Fitting a nanobody to a Photorhabdus penicillin-binding protein

The surface we are looking at is mostly a stretch of beta strands, with loops at its margins and an acidic patch on a helix alongside. It belongs to a penicillin-binding protein from Photorhabdus, possibly just one domain of it, and the binder covering it is a nanobody of 122 residues. All the structures and outcomes here come from computation, and none from an experiment.

Here is the target: MPPLRVTFIPYNSLEDVDDVINNYINENPDVWDEPENNFGIITIIYNGDLTEHELENEVEGILEASVVVEPI

And here is the starting binder: EVQLQASGGGFVQPGGSLRLSCAASGAIGIVRVMGWFRQAPGKEREFVSAIKVGDDEKHYYADSVKGRFTISRDNSKNTVYLQMNSLRAEDTATYYCAWVIRLSDGETKPYWGQGTQVTVSS

Predicted complex (target, then binder):
């Protein structure tokens, strides 16, 4: 599967969001690259098998955030 | 090269209103998100509001500004707005616009404006 770029912006305080993101990545360590954080706009590369829509739904189900998923 | 220009800040009394504007120029590709963040002295930059562009456009607000701030856009002007009503002292900050844009080379990344100062004080 080609890699997907996930860009998201959490709506609320980042304190719990960081914990949720780190736990989620730890459950799937082989499919996520290291995140980049640009003043609260977070970008991560996904290398797993989920489609754009499946990944968007999964991330939106975990986070209160605006989520954009797109192929690289 | 995409450039963002934020404007509309100023000094206002508590309970007052301001309208911020952020105009984008240059080789603008596909806009994915348009948003506003703010940063008070000694604090980290925090989310205020955003528009997610897509088939069903969605508007988002931080809990601290819901009901008081309204985000909107004008596609013909490549401009996003933030209408700020019922301003409070804790809204004092530099307000930054940020756009998430996919360029023609396929790269998607955030672009930031210089910021505009909002000061709410009696």

Numbering runs sequentially along each chain, with no antibody scheme. Each trial edits the best design so far, which we call the parent.

1. A first look at p.Arg102Asp with p.Glu107Ser: binding is predicted to suffer badly. In the parent, Arg102 of the binder's CDR3 forms a salt bridge with target Glu70 and a hydrogen bond to the backbone of Pro71, despite lying near the target's positive Arg5. Binder Glu107 only grazes Arg5. The variant has no reliable placement on the target. An aspartate facing Glu70 plausibly turns attraction into repulsion, though we cannot separate the edits.

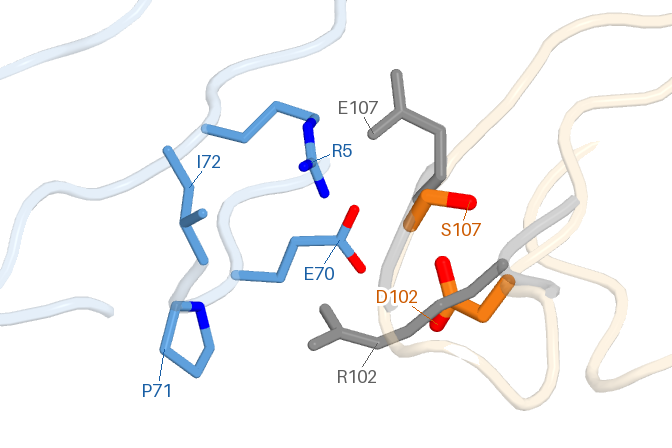
The p.Arg102Asp and p.Glu107Ser variant is overlaid on the parent's pose, with old side chains gray, new ones orange, and target Arg5, Glu70, Pro71 and Ile72 blue. Here and below, any dashes link polar atoms that lie close in one sampled model; the text counts only contacts that most of the models share.

2. Next comes p.Val100Asn with p.Arg102Asn, and the computed verdict is strongly destabilizing for binding. Binder Val100, also in CDR3, rests against target Thr7 and Ile41. Asparagine puts a polar amide on that patch and, at 102, offers no charge for Glu70. Either change could explain why no convincing pose emerges.

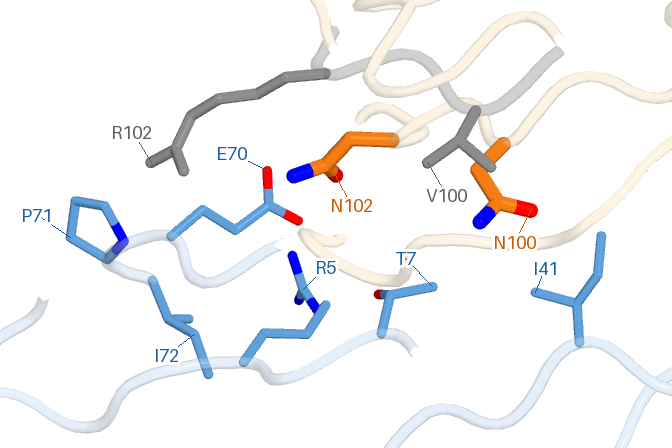
Here are p.Val100Asn and p.Arg102Asn, near target Thr7, Ile41, Arg5 and Glu70.

3. The variant with p.Thr108Ile and p.Pro110Leu loses a great deal of predicted affinity. In the parent's CDR3, Thr108 hydrogen-bonds to target Arg5 and Glu70, while Pro110 lies against target Asn38 and Ile41. Isoleucine cannot make those side-chain bonds, and leucine changes both bulk and backbone freedom. The binder's position becomes uncertain, and either edit may be responsible.

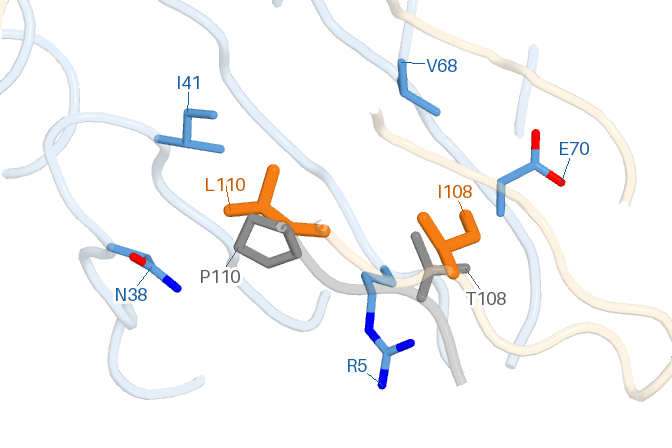
This view shows p.Thr108Ile and p.Pro110Leu with target Arg5, Glu70, Asn38 and Ile41.

4. On its own, p.Thr108Val seems to hurt modelled binding. Valine has nearly the shape of threonine, with a methyl replacing the hydroxyl, yet the pose is no longer dependable. We can infer that the hydroxyl matters beside the target's charged Arg5 and Glu70.

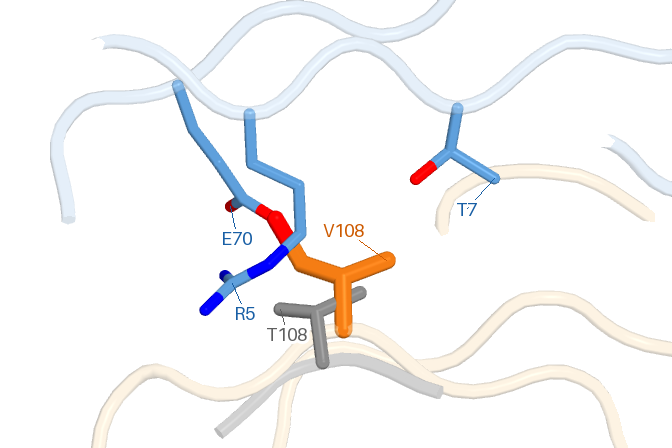
The p.Thr108Val edit appears with target Arg5, Thr7 and Glu70.

5. For p.Gly106Lys, the predicted verdict is about neutral. Gly106 in the binder's CDR3 hydrogen-bonds to target Arg5 through its backbone, and lysine keeps that bond without adding a contact. A backbone bond can survive a change of side chain. We keep the parent.

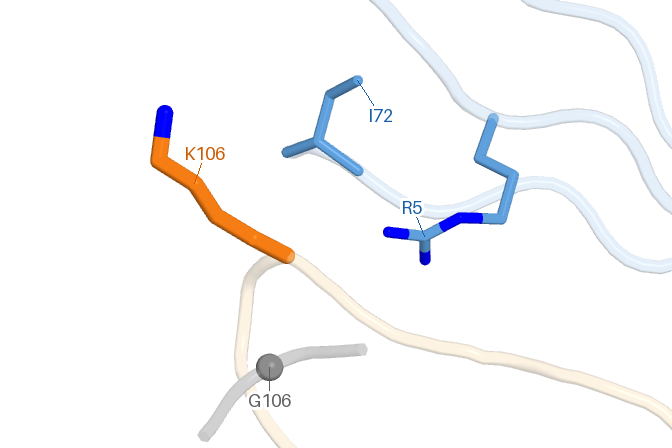
Here p.Gly106Lys is drawn with target Arg5 and Ile72.

6. The p.Lys52Trp variant loses much of its computed affinity. Lys52, in the binder's CDR2, pairs with Glu56 and Glu60 on the target's helix and hydrogen-bonds to the backbone of Val67. With tryptophan, no trustworthy pose is found. A bulky neutral ring is presumably a poor substitute for a flexible positive side chain beside those acids.

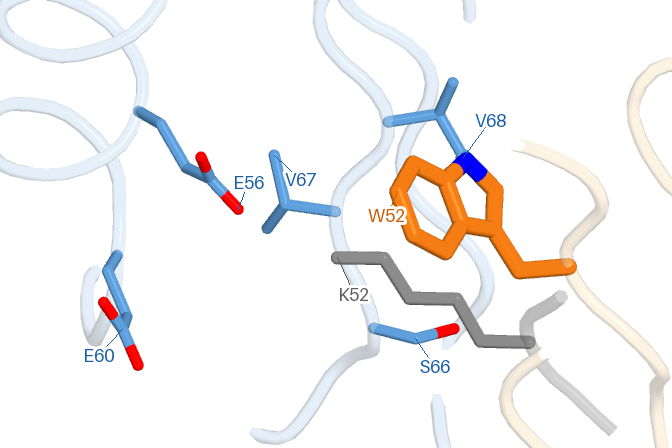
We see p.Lys52Trp with target Glu56, Glu60 and Val67.

7. Taking p.Lys52Ile and p.Arg102Ile together, predicted binding seems to weaken. Hydrocarbon replaces the binder's positive partners for target Glu56, Glu60 and Glu70, and the placement is again uncertain. Lost charge pairing is the likely cause, although the contacts do not tell us why this drop is milder than with tryptophan at 52 alone.

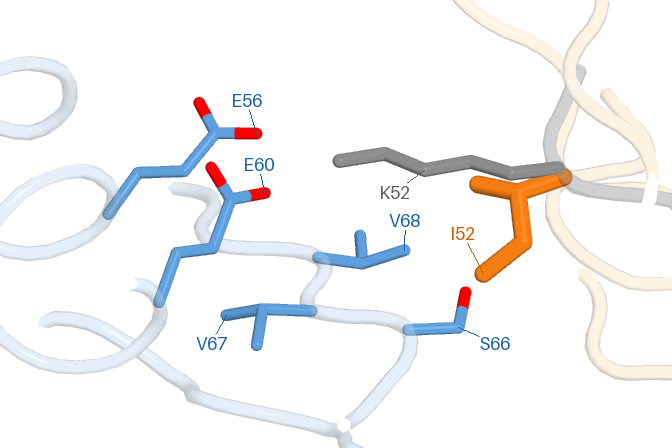
The p.Lys52Ile edit is overlaid on the parent's pose, by target Glu56, Glu60 and Val67.

8. The change is now p.Gly106Leu, and it is computed to destabilize binding. The binder's backbone bond to target Arg5 survives, just as it does with lysine, so the contacts leave this result unexplained. Perhaps this loop position accepts a flexible, charged side chain more readily than a branched, greasy one.

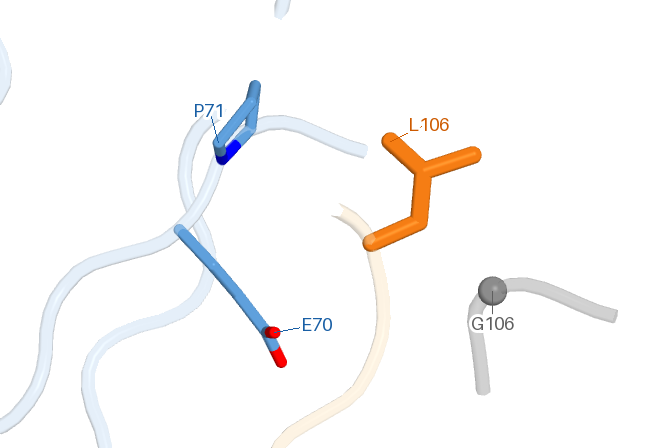
This close-up shows p.Gly106Leu with target Glu70 and Pro71.

9. The variant carrying p.Arg32Pro and p.Arg102Ser loses predicted affinity by a wide margin. Arg32, in the binder's CDR1, leans on target Val68 and, like Arg102, forms a salt bridge with Glu70. No clear pose remains. Stripping these positive charges from around Glu70 is a likely reason, and proline may also distort CDR1.

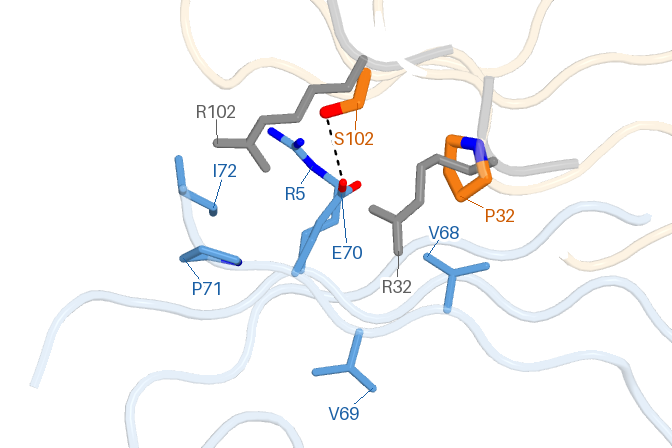
Here are p.Arg32Pro and p.Arg102Ser, with target Val68, Glu70 and Pro71.

10. A look at p.Val33Thr with p.Pro110Ile: the pair seems to help modelled binding. In CDR1, Thr33 touches target Ile9 as valine does, and in CDR3, Ile110 keeps proline's contacts with target Asn38 and Ile41. Elsewhere, binder Thr108 stops packing against Glu70, and binder Trp112 against Asn38. Isoleucine may fit the patch at Ile41 more snugly, but the contacts show no obvious gain, and neither edit is isolated. Both go into the new parent.

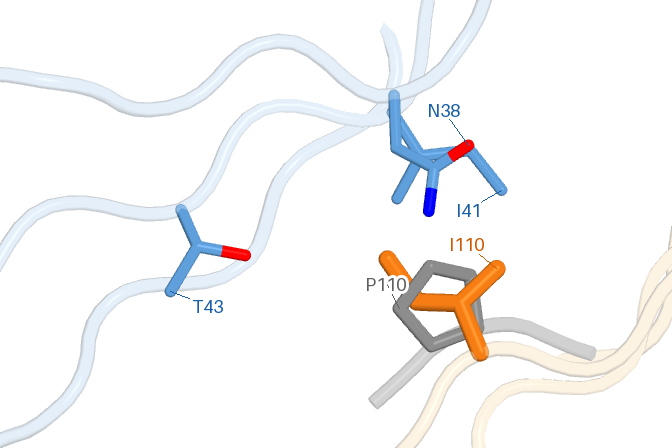
The p.Pro110Ile edit is shown with target Asn38, Ile41 and Thr43.

11. For p.Arg102Tyr, the computed verdict is strongly destabilizing. The binder gives up its salt bridge from 102 to target Glu70 and has no settled pose. This single edit shows that the position matters in itself. Tyrosine offers size and a hydrogen-bond donor, so the missing ingredient is probably positive charge, which every replacement tried here lacks.

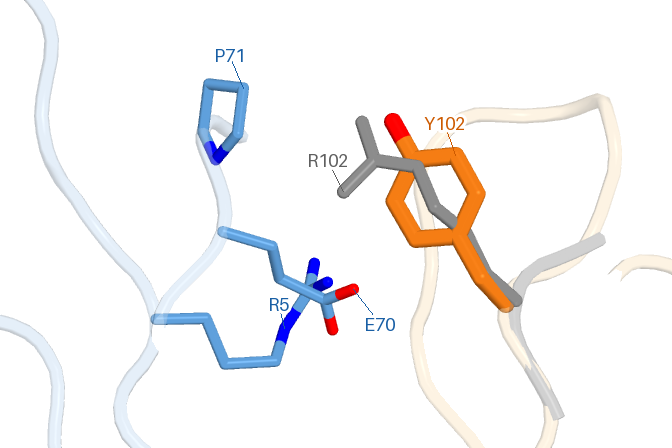
We see p.Arg102Tyr overlaid on the parent's pose, with target Arg5, Glu70 and Pro71.

12. The p.Val100Ala variant loses a large part of its predicted affinity. In this parent, binder Val100 sits against target Ile41, and with alanine the complex cannot be placed reliably. Alanine is still nonpolar, which suggests that the site also needs enough bulk to fill it.

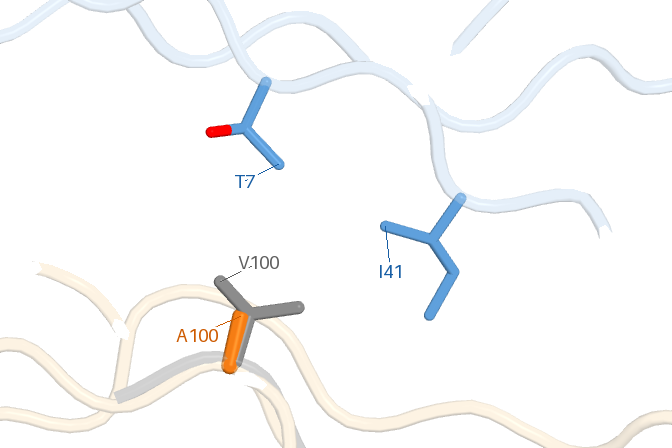
Here p.Val100Ala is overlaid on the parent's pose, near target Thr7 and Ile41.

13. Trying p.Thr33Gln with p.Ala50Trp, we find that predicted binding seems to improve. Binder residue 33 trades its contact with target Ile9 for hydrogen bonds to Ser66 and the backbone of Thr7, plus packing against Val68. In CDR2, where Ala50 makes no lasting contact, tryptophan reaches target Ile9 and Ile41. Plausibly the ring covers exposed hydrophobic surface while the longer amide finds polar partners, but we cannot divide the credit. Both edits are carried forward.

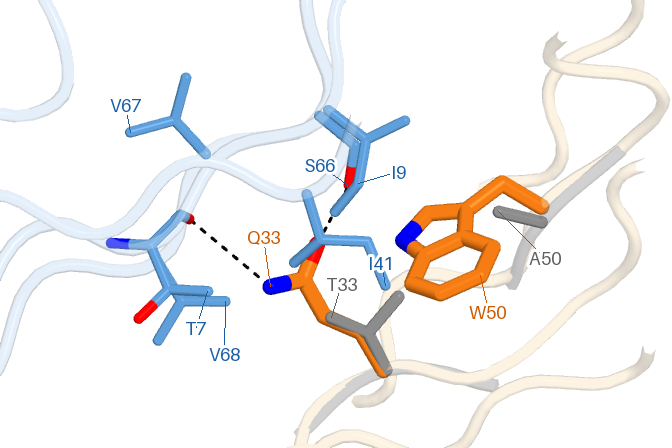
This view shows p.Thr33Gln and p.Ala50Trp with target Thr7, Ile9, Ile41, Ser66 and Val68.

14. Now p.Lys52Val, which is computed to be strongly destabilizing for binding. The parent's Lys52 touches target Val68 as well as bonding to Glu56, Glu60 and the Val67 backbone. Valine leaves the pose unresolved. Large and small hydrophobic residues both fare poorly here, which points to the lysine's charge and reach.

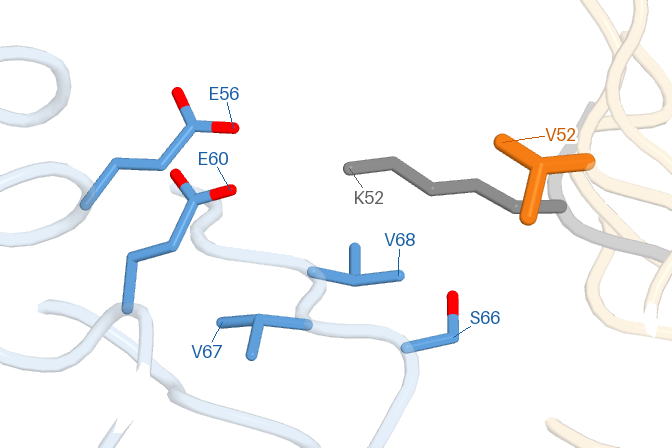
The p.Lys52Val edit appears with target Glu56, Glu60, Val67 and Val68.

15. The p.Trp50Phe variant gains predicted affinity. The smaller ring stays on target Ile9 and lets go of Ile41. Binder Gln33 now also packs against Ile9, and its hydrogen bond to the target backbone moves from Thr7 to Ser66. Phenylalanine may leave the glutamine more room to settle. This variant becomes the parent.

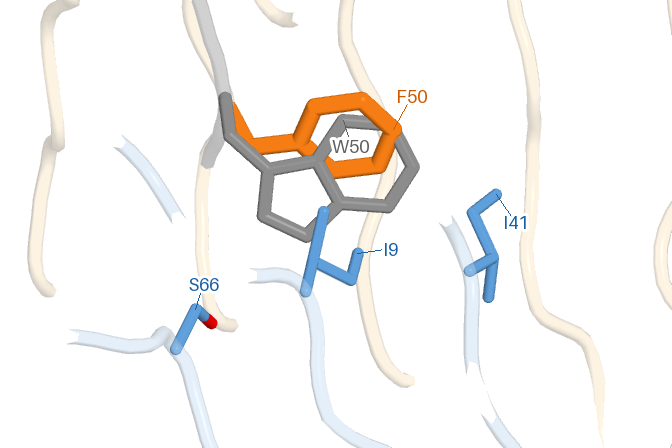
Here p.Trp50Phe is drawn with target Ile9, Ile41 and Ser66.

16. With p.Arg32Leu and p.Val100Ser, modelled binding seems to suffer badly. Leucine cannot keep the binder's salt bridge from 32 to target Glu70, and serine is small and polar where valine meets target Thr7 and Ile41. No credible pose results. Given the outcome with alanine, the edit at 100 might suffice, so the role of Arg32 stays unproven.

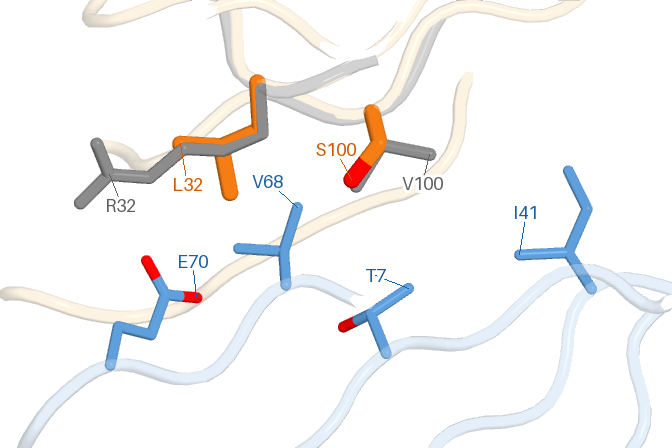
The p.Arg32Leu and p.Val100Ser variant is overlaid on the parent's pose, with target Thr7, Ile41, Val68 and Glu70.

The best design overall comes from trial 15 and differs from the start by p.Val33Gln, p.Ala50Phe and p.Pro110Ile. It is predicted to bind far better than the start, though confidence in its interface is only moderate.

Its sequence is: EVQLQASGGGFVQPGGSLRLSCAASGAIGIVRQMGWFRQAPGKEREFVSFIKVGDDEKHYYADSVKGRFTISRDNSKNTVYLQMNSLRAEDTATYYCAWVIRLSDGETKIYWGQGTQVTVSS

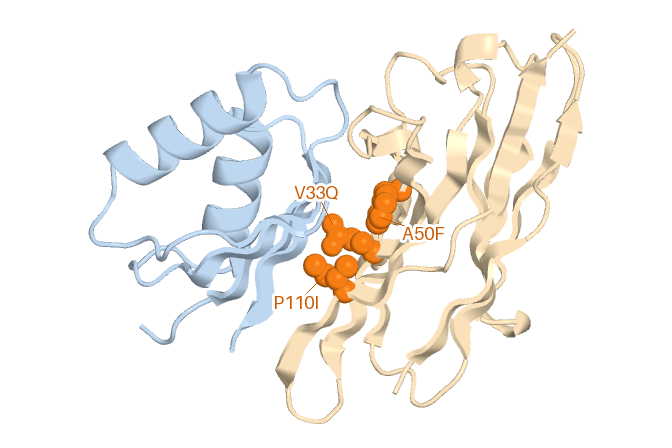
In the whole final complex, the target is pale blue and the binder pale orange, with side chains that differ from the start as orange spheres.

So what does this target want from a binder? At its acidic sites, the predictions favor long, positive side chains: Lys52 for target Glu56 and Glu60, and Arg102 for Glu70. Arg32 also meets Glu70, but is never tested alone. Beside target Arg5 and Glu70, they favor the hydroxyl of Thr108.

Over target Ile9 and Ile41, they favor nonpolar groups of fitting size: valine at binder position 100, phenylalanine ahead of tryptophan at 50, and possibly isoleucine at 110. Gln33 seems to suit the boundary where target Ile9 and Val68 meet polar Ser66. The binder's framework residues Phe37, Arg45, Phe47, Tyr60 and Trp112 cover the target from Ile9 and Tyr11 across to Asn38 through Ile41, though no trial edits them.

The predictions argue against removing the positive charge at 52 or 102, shrinking Val100, or replacing Thr108 with hydrocarbon. At 106, where the backbone makes the contact, they favor glycine or lysine over leucine.